The target is the crossover junction endodeoxyribonuclease RusA.

Target sequence: MITLVLPFPPSMNTYWRNLNGRTLLSAKGRRYKSEVIAAVYEQLKKKPKPITDNVAVKVEFYPPNNIRRDMDNYFKALFDSLTTAGVWVDDSQIKRIESDWLNDNKGMVLISICEKAA

Starting nanobody, numbered sequentially along the chain: EVQLLESGGGLVQAGDSLRLSCAASGRDSSLYSMGWFRQAPGKEREFVAAISGYNGRTYYADSVKGRFTISRDNAKNTVYLQMNSLKPEDTAIYYCAAILSVNPDLLRSVDAYDYWGQGTQVTVSS

Predicted complex (target, then binder):
């Protein structure tokens, strides 16, 4: 089991942008992805070896403030950034998600990742 | 729940060195950022140094920069404060504290920390 502390992700609506019919990573999305890559390296103390088996994840969201947010808007940026950081090979490996929304203005997420291999 | 146990305090002369230790235990304690704070008699608790569990960066109060070094041994789950060139104004109770955060401003804030040790006395005579 791997547990990571990461910055609170941008919403799906701000992670991507559309320019001339193309979907591109926004400036906020690039910053978030870079922060996640660095945090993964620091917290695992080495370049990660991607998990190749199916995984279950538990995500605890700690929003930075009390503005109304829809939880489902925040998974894609988080999971895409972890894929790029090399924690797993592809988002399709995620077979179970357990999630909580915690009204503690820390501005972070805590994610636990378990392999589901037989 | 994180438990913290400080050690290494004592009485020393001005100019001496001393190393404080903080042993951390509890679930996911290695993810916590760790801070050292101090409180002199009749004064409020003040920030000394912190090391981030999120990105490994270190932070220091201006009054201790260049003299104090915070470090972490993840194998022992222990944080150290190496205090060199000690001065009488460094006399205080030193507290270890833990916070789960990615925000460096919170690492400097007494009020933000979730778990605290009991403190260890450092006395620097002239």

All structures and binding outcomes here are computational estimates, and none has been measured.

Trial 1 sets N55H against the starting nanobody, which serves as the template until a variant beats it: a large advantage to the template in predicted binding. N55, in the binder's CDR2, only grazes E42 on a target helix. With histidine there, the complex has no reliable pose. So light a contact does not explain so large a loss, though the ring may be too bulky for this edge of the interface.

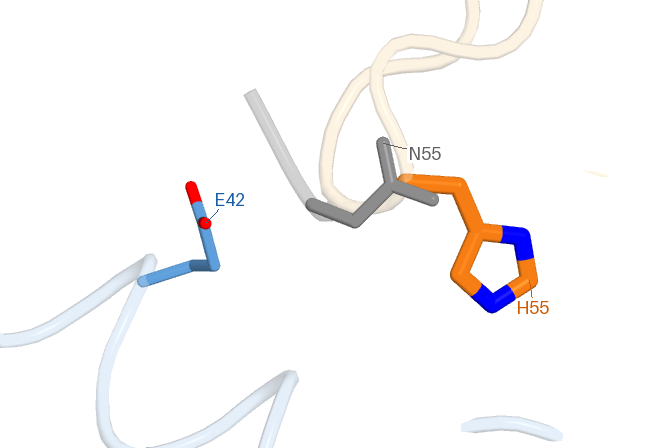
N55H beside target E42, with the old side chain in gray, the new one in orange and the target in blue. Each close-up shows one of several predicted models, with close polar atoms joined by dashes; the text counts only contacts that most of the models share.

Trial 2 combines G56S and L100H, and the predicted consequence for complex formation is a large loss. Binder G56 in CDR2 brushes target E42, while L100 in CDR3 rests on V5, M108 and L110, a hydrophobic patch on the target's strands. The variant cannot be placed with confidence. A polar histidine is probably a poor match for that patch, but serine also restricts a backbone that glycine leaves flexible, so either swap could be responsible.

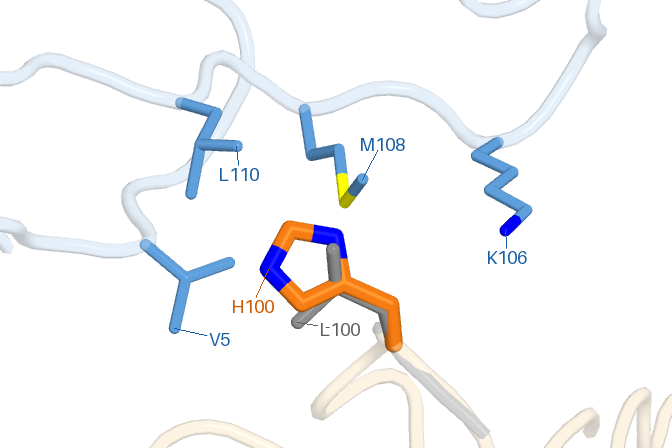
L100H laid onto the template's pose, with target V5, K106, M108 and L110.

If L100W is introduced alone, as in trial 3, binding is expected to weaken sharply. Leucine's fit against target V5, M108 and L110 gives way to an uncertain pose. Tryptophan is also hydrophobic, so being greasy is evidently not enough. The likely lesson is that the patch suits a compact, branched side chain better than a broad, rigid ring system.

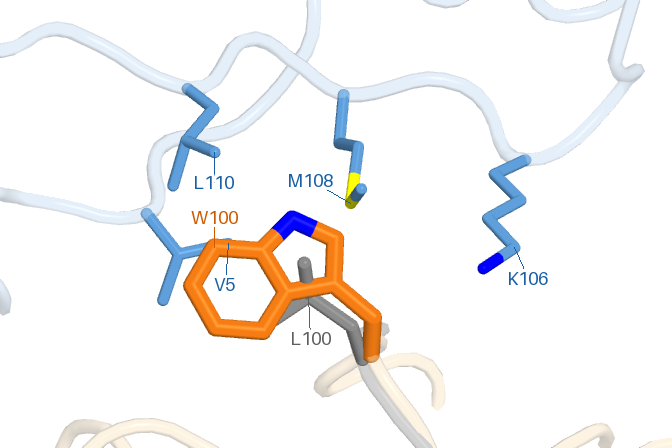
L100W laid onto the template's pose, with target V5, K106, M108 and L110.

Trial 4 pits Y54I with D114Y against the template, and the template wins by a wide margin in predicted binding. Y54 in the binder's CDR2 spans the target's strand and helix, lying against V5, P7 and A39 and making a backbone hydrogen bond to Q43. D114 in CDR3 forms a salt bridge with K106 on a target loop. No dependable pose emerges for the variant. Isoleucine lacks the ring's reach and flat face, and tyrosine at 114 has no charge to offer the lysine, but the two effects cannot be separated.

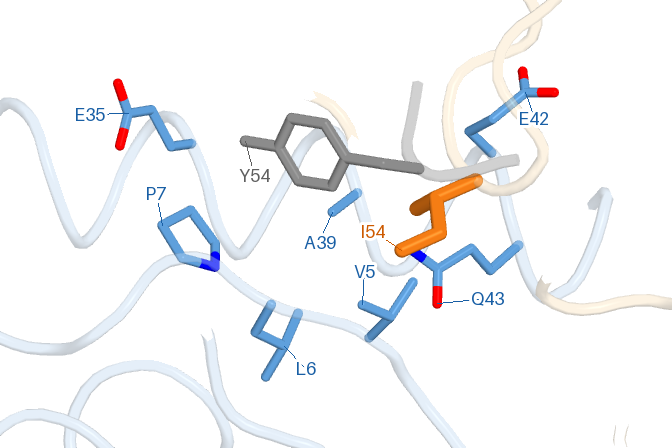
Y54I laid onto the template's pose, with target V5, L6, P7, E35, A39, E42 and Q43.

Trial 5 makes the swap D114E, and the modelled effect on complex formation is a gain. Glutamate keeps the salt bridge that aspartate made with target K106, and the binder's framework residue N74 now settles against target K45. Glutamate carries the same charge on a chain one carbon longer, which may let the bridge hold while the nanobody seats itself more comfortably. The variant becomes the template, and E114 is carried forward.

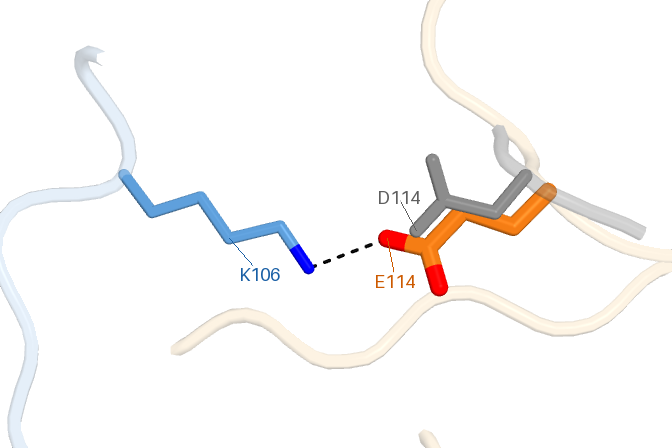
D114E with target K106.

With Y54Q and V102F introduced in trial 6, binding is predicted to weaken. In the template, binder Y54 contacts target P7, A39 and Q43, whereas glutamine retains only P7. In CDR3, V102 touches target L6 and M108, and phenylalanine extends this to V5 and P7, adding a backbone-to-backbone hydrogen bond with K106.

The pose shifts as well. Binder S101 gains packing and a hydrogen bond with target K106, and binder N103 bonds to the backbone of target P64. Meanwhile, binder L31 leaves target T3, N74 leaves K45, and L100 leaves V5. The new contacts apparently fail to repay the lost ones, although neither swap can be blamed alone. A local gain has to be weighed against the whole interface.

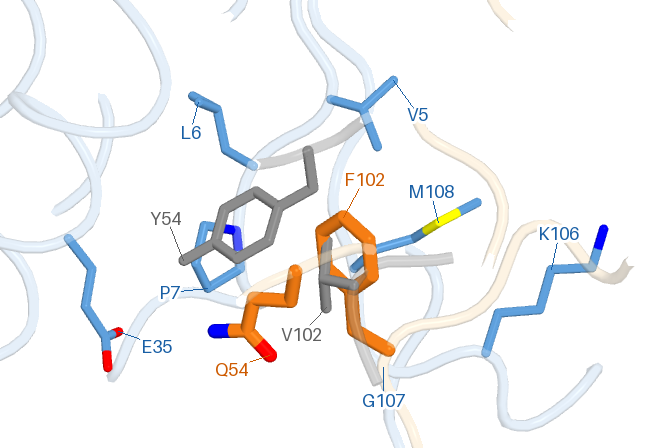
V102F and Y54Q with target V5, L6, P7, E35, K106, G107 and M108.

Trial 7 compares R27P plus L31G, both in CDR1, with the template: predicted binding strongly favors the template. Binder R27 hardly reaches target M1, but L31 nestles against T3, L4 and V5 on a target strand and Q43 on the helix. The variant has no convincing pose. Glycine removes that packing side chain altogether, a plausible cause, though proline could also distort the loop.

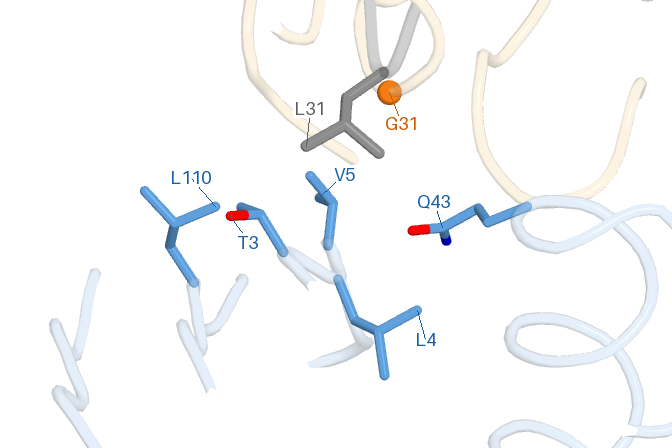
L31G with target T3, L4, V5, Q43 and L110.

Trial 8 pairs L31M with L100W, and the computed result for complex formation is a heavy loss. Binder L31 had covered target T3, L4, V5 and Q43, while L100 sat on V5 and M108 and made a backbone hydrogen bond to K106. The model now finds no reliable arrangement. L100W did comparable damage by itself in trial 3, so this result says little about whether methionine is acceptable at 31.

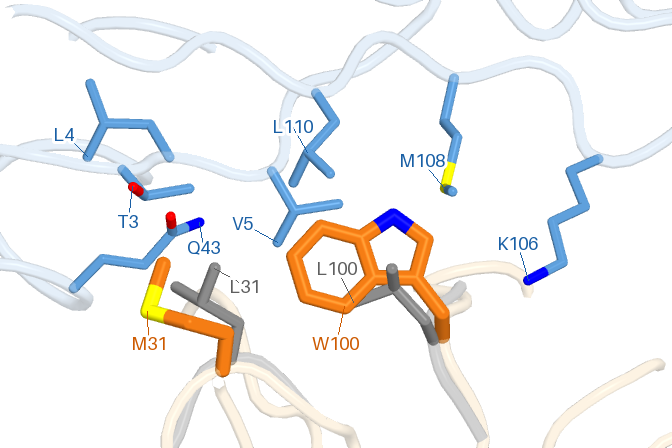
L100W and L31M laid onto the template's pose, with target T3, L4, V5, Q43, K106, M108 and L110.

If D28T and E114D go into the binder, as in trial 9, binding is expected to weaken. D28 in CDR1 packs against target T3, which threonine only skims. Aspartate at 114 still pairs with target K106, but binder N74 loses its contact with target K45. This mirrors trial 5 and supports the idea that the longer acid allows the framework contact, though D28T may share in the loss.

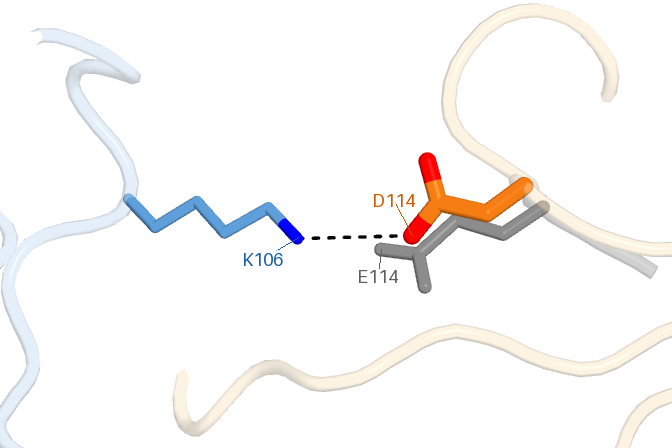
E114D with target K106.

Trial 10 is D111S versus the template, and predicted binding is a tie. Neither aspartate nor serine at this CDR3 position makes a lasting contact with the target, so removing the charge seems to cost nothing and earn nothing. The template keeps D111.

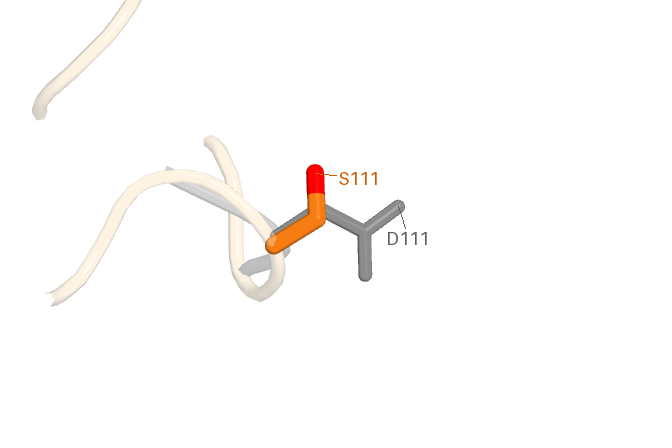
D111S, with no target residue near enough to be drawn.

Trial 11 tries L31W, and the predicted consequence for the complex is a large loss. Leucine fits among target T3, L4, V5 and Q43, while tryptophan leaves the pose unresolved. This time the swap stands alone, and the indole is probably too big for the space between strand and helix. Together with trial 7, it suggests that position 31 needs a side chain of moderate size.

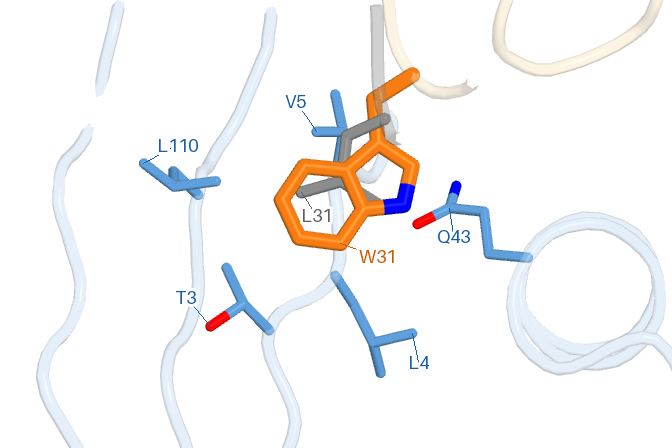
L31W with target T3, L4, V5, Q43 and L110.

When D28N and L106A are introduced in trial 12, binding is predicted to improve. Binder D28 packed against target T3, and asparagine makes only glancing contact with T3 and L110. The binder's position 106, in CDR3, has no steady contact as either leucine or alanine. The contacts therefore do not explain the gain. A neutral amide may sit more easily near the hydrophobic strands, or alanine may alter how CDR3 folds, but neither swap is tested alone. Both are carried into the new template.

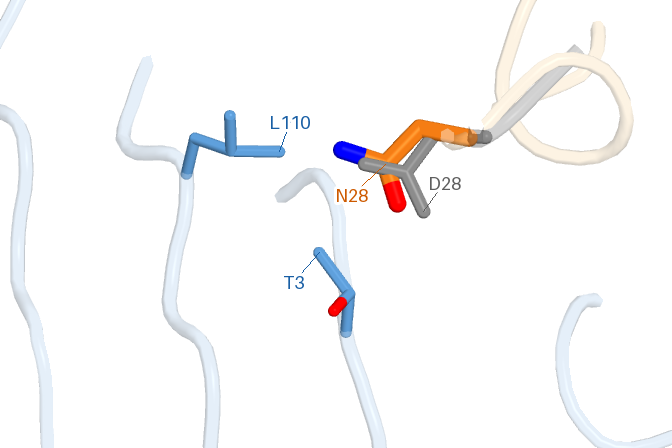
D28N with target T3 and L110.

Trial 13 weighs N103D against the template: about even in predicted binding. This CDR3 residue holds no consistent contact with the target before or after the swap, so the added negative charge appears to have no partner. The template keeps N103.

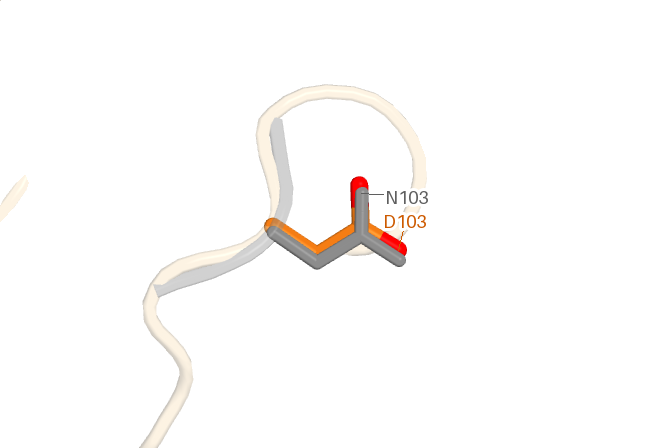
N103D, with no target residue near enough to be drawn.

Trial 14 makes the swap N55R, and the modelled outcome for complex formation is a steep loss. Binder N55 lightly touches target E42. Arginine might seem a natural partner for that acid, yet the variant yields no trustworthy pose. Histidine fared similarly in trial 1, so this position may have little room for larger side chains, even one of complementary charge.

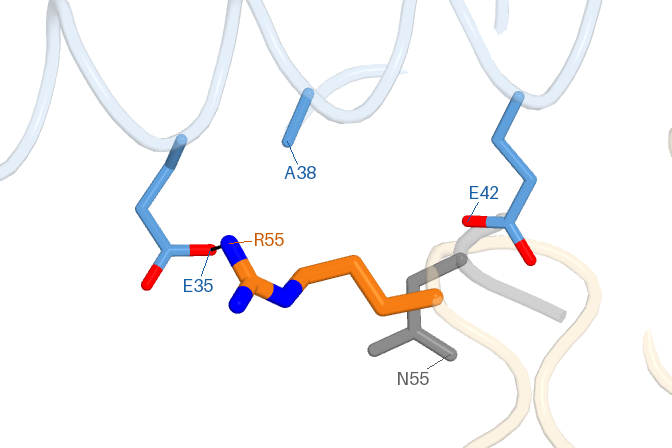
N55R with target E35, A38 and E42.

If D111S is introduced into the current template, as in trial 15, binding is expected to stay about the same. As in trial 10, neither side chain engages the target steadily, and the swap is not kept.

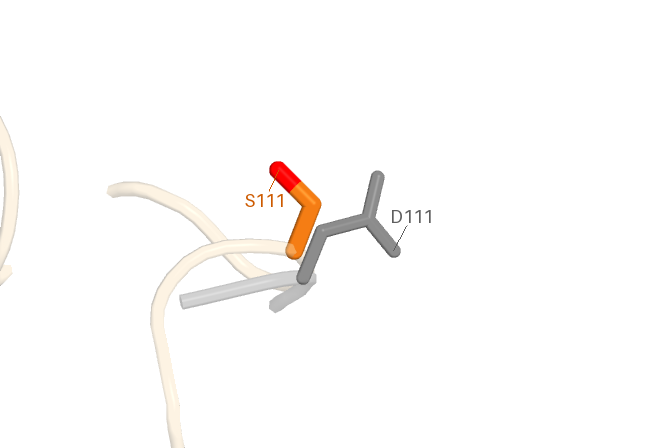
D111S in the current template, with no target residue close enough to show.

The best design overall is the variant from trial 12, which carries D28N, L106A and D114E. Its predicted binding is far better than that of the starting nanobody, although the modelled interface is only moderately confident.

Final sequence: EVQLLESGGGLVQAGDSLRLSCAASGRNSSLYSMGWFRQAPGKEREFVAAISGYNGRTYYADSVKGRFTISRDNAKNTVYLQMNSLKPEDTAIYYCAAILSVNPDALRSVDAYEYWGQGTQVTVSS

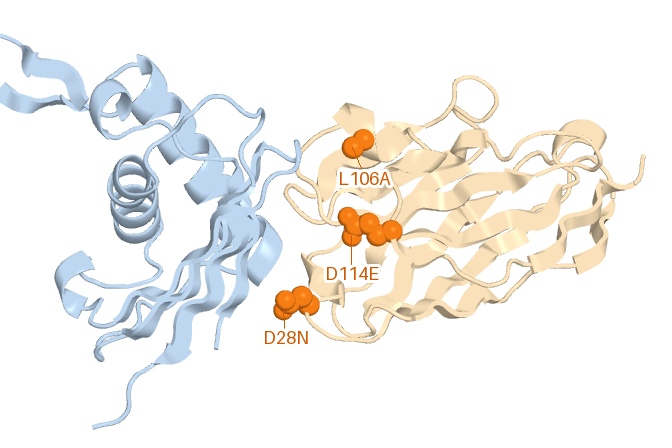
The final complex, with the target in pale blue, the binder in pale orange and the side chains that differ from the start as orange spheres.

Against RusA, the predictions favor a binder that covers the hydrophobic strand surface with side chains of fitting size. Binder L31 lies on target T3, L4 and V5, L100 on V5, M108 and L110, and V102 on M108, all of them compact aliphatic residues. The aromatic Y54 links target V5 and P7 to A39 and Q43 on the helix, though it was only ever replaced alongside another swap. At 114, the predictions favor an acid facing target K106, with glutamate preferred over aspartate and accompanied by binder N74 resting on target K45.

They also favor N28 and A106 as a pair, and are indifferent to the swaps tried at binder 103 and 111. Binder R27 ends up near the like-charged target K58, a possible liability that no trial isolates. The predictions argue against tryptophan at 31 or 100, histidine or arginine at 55, and combinations that gain local contacts while pulling the binder's leucines away from the strands.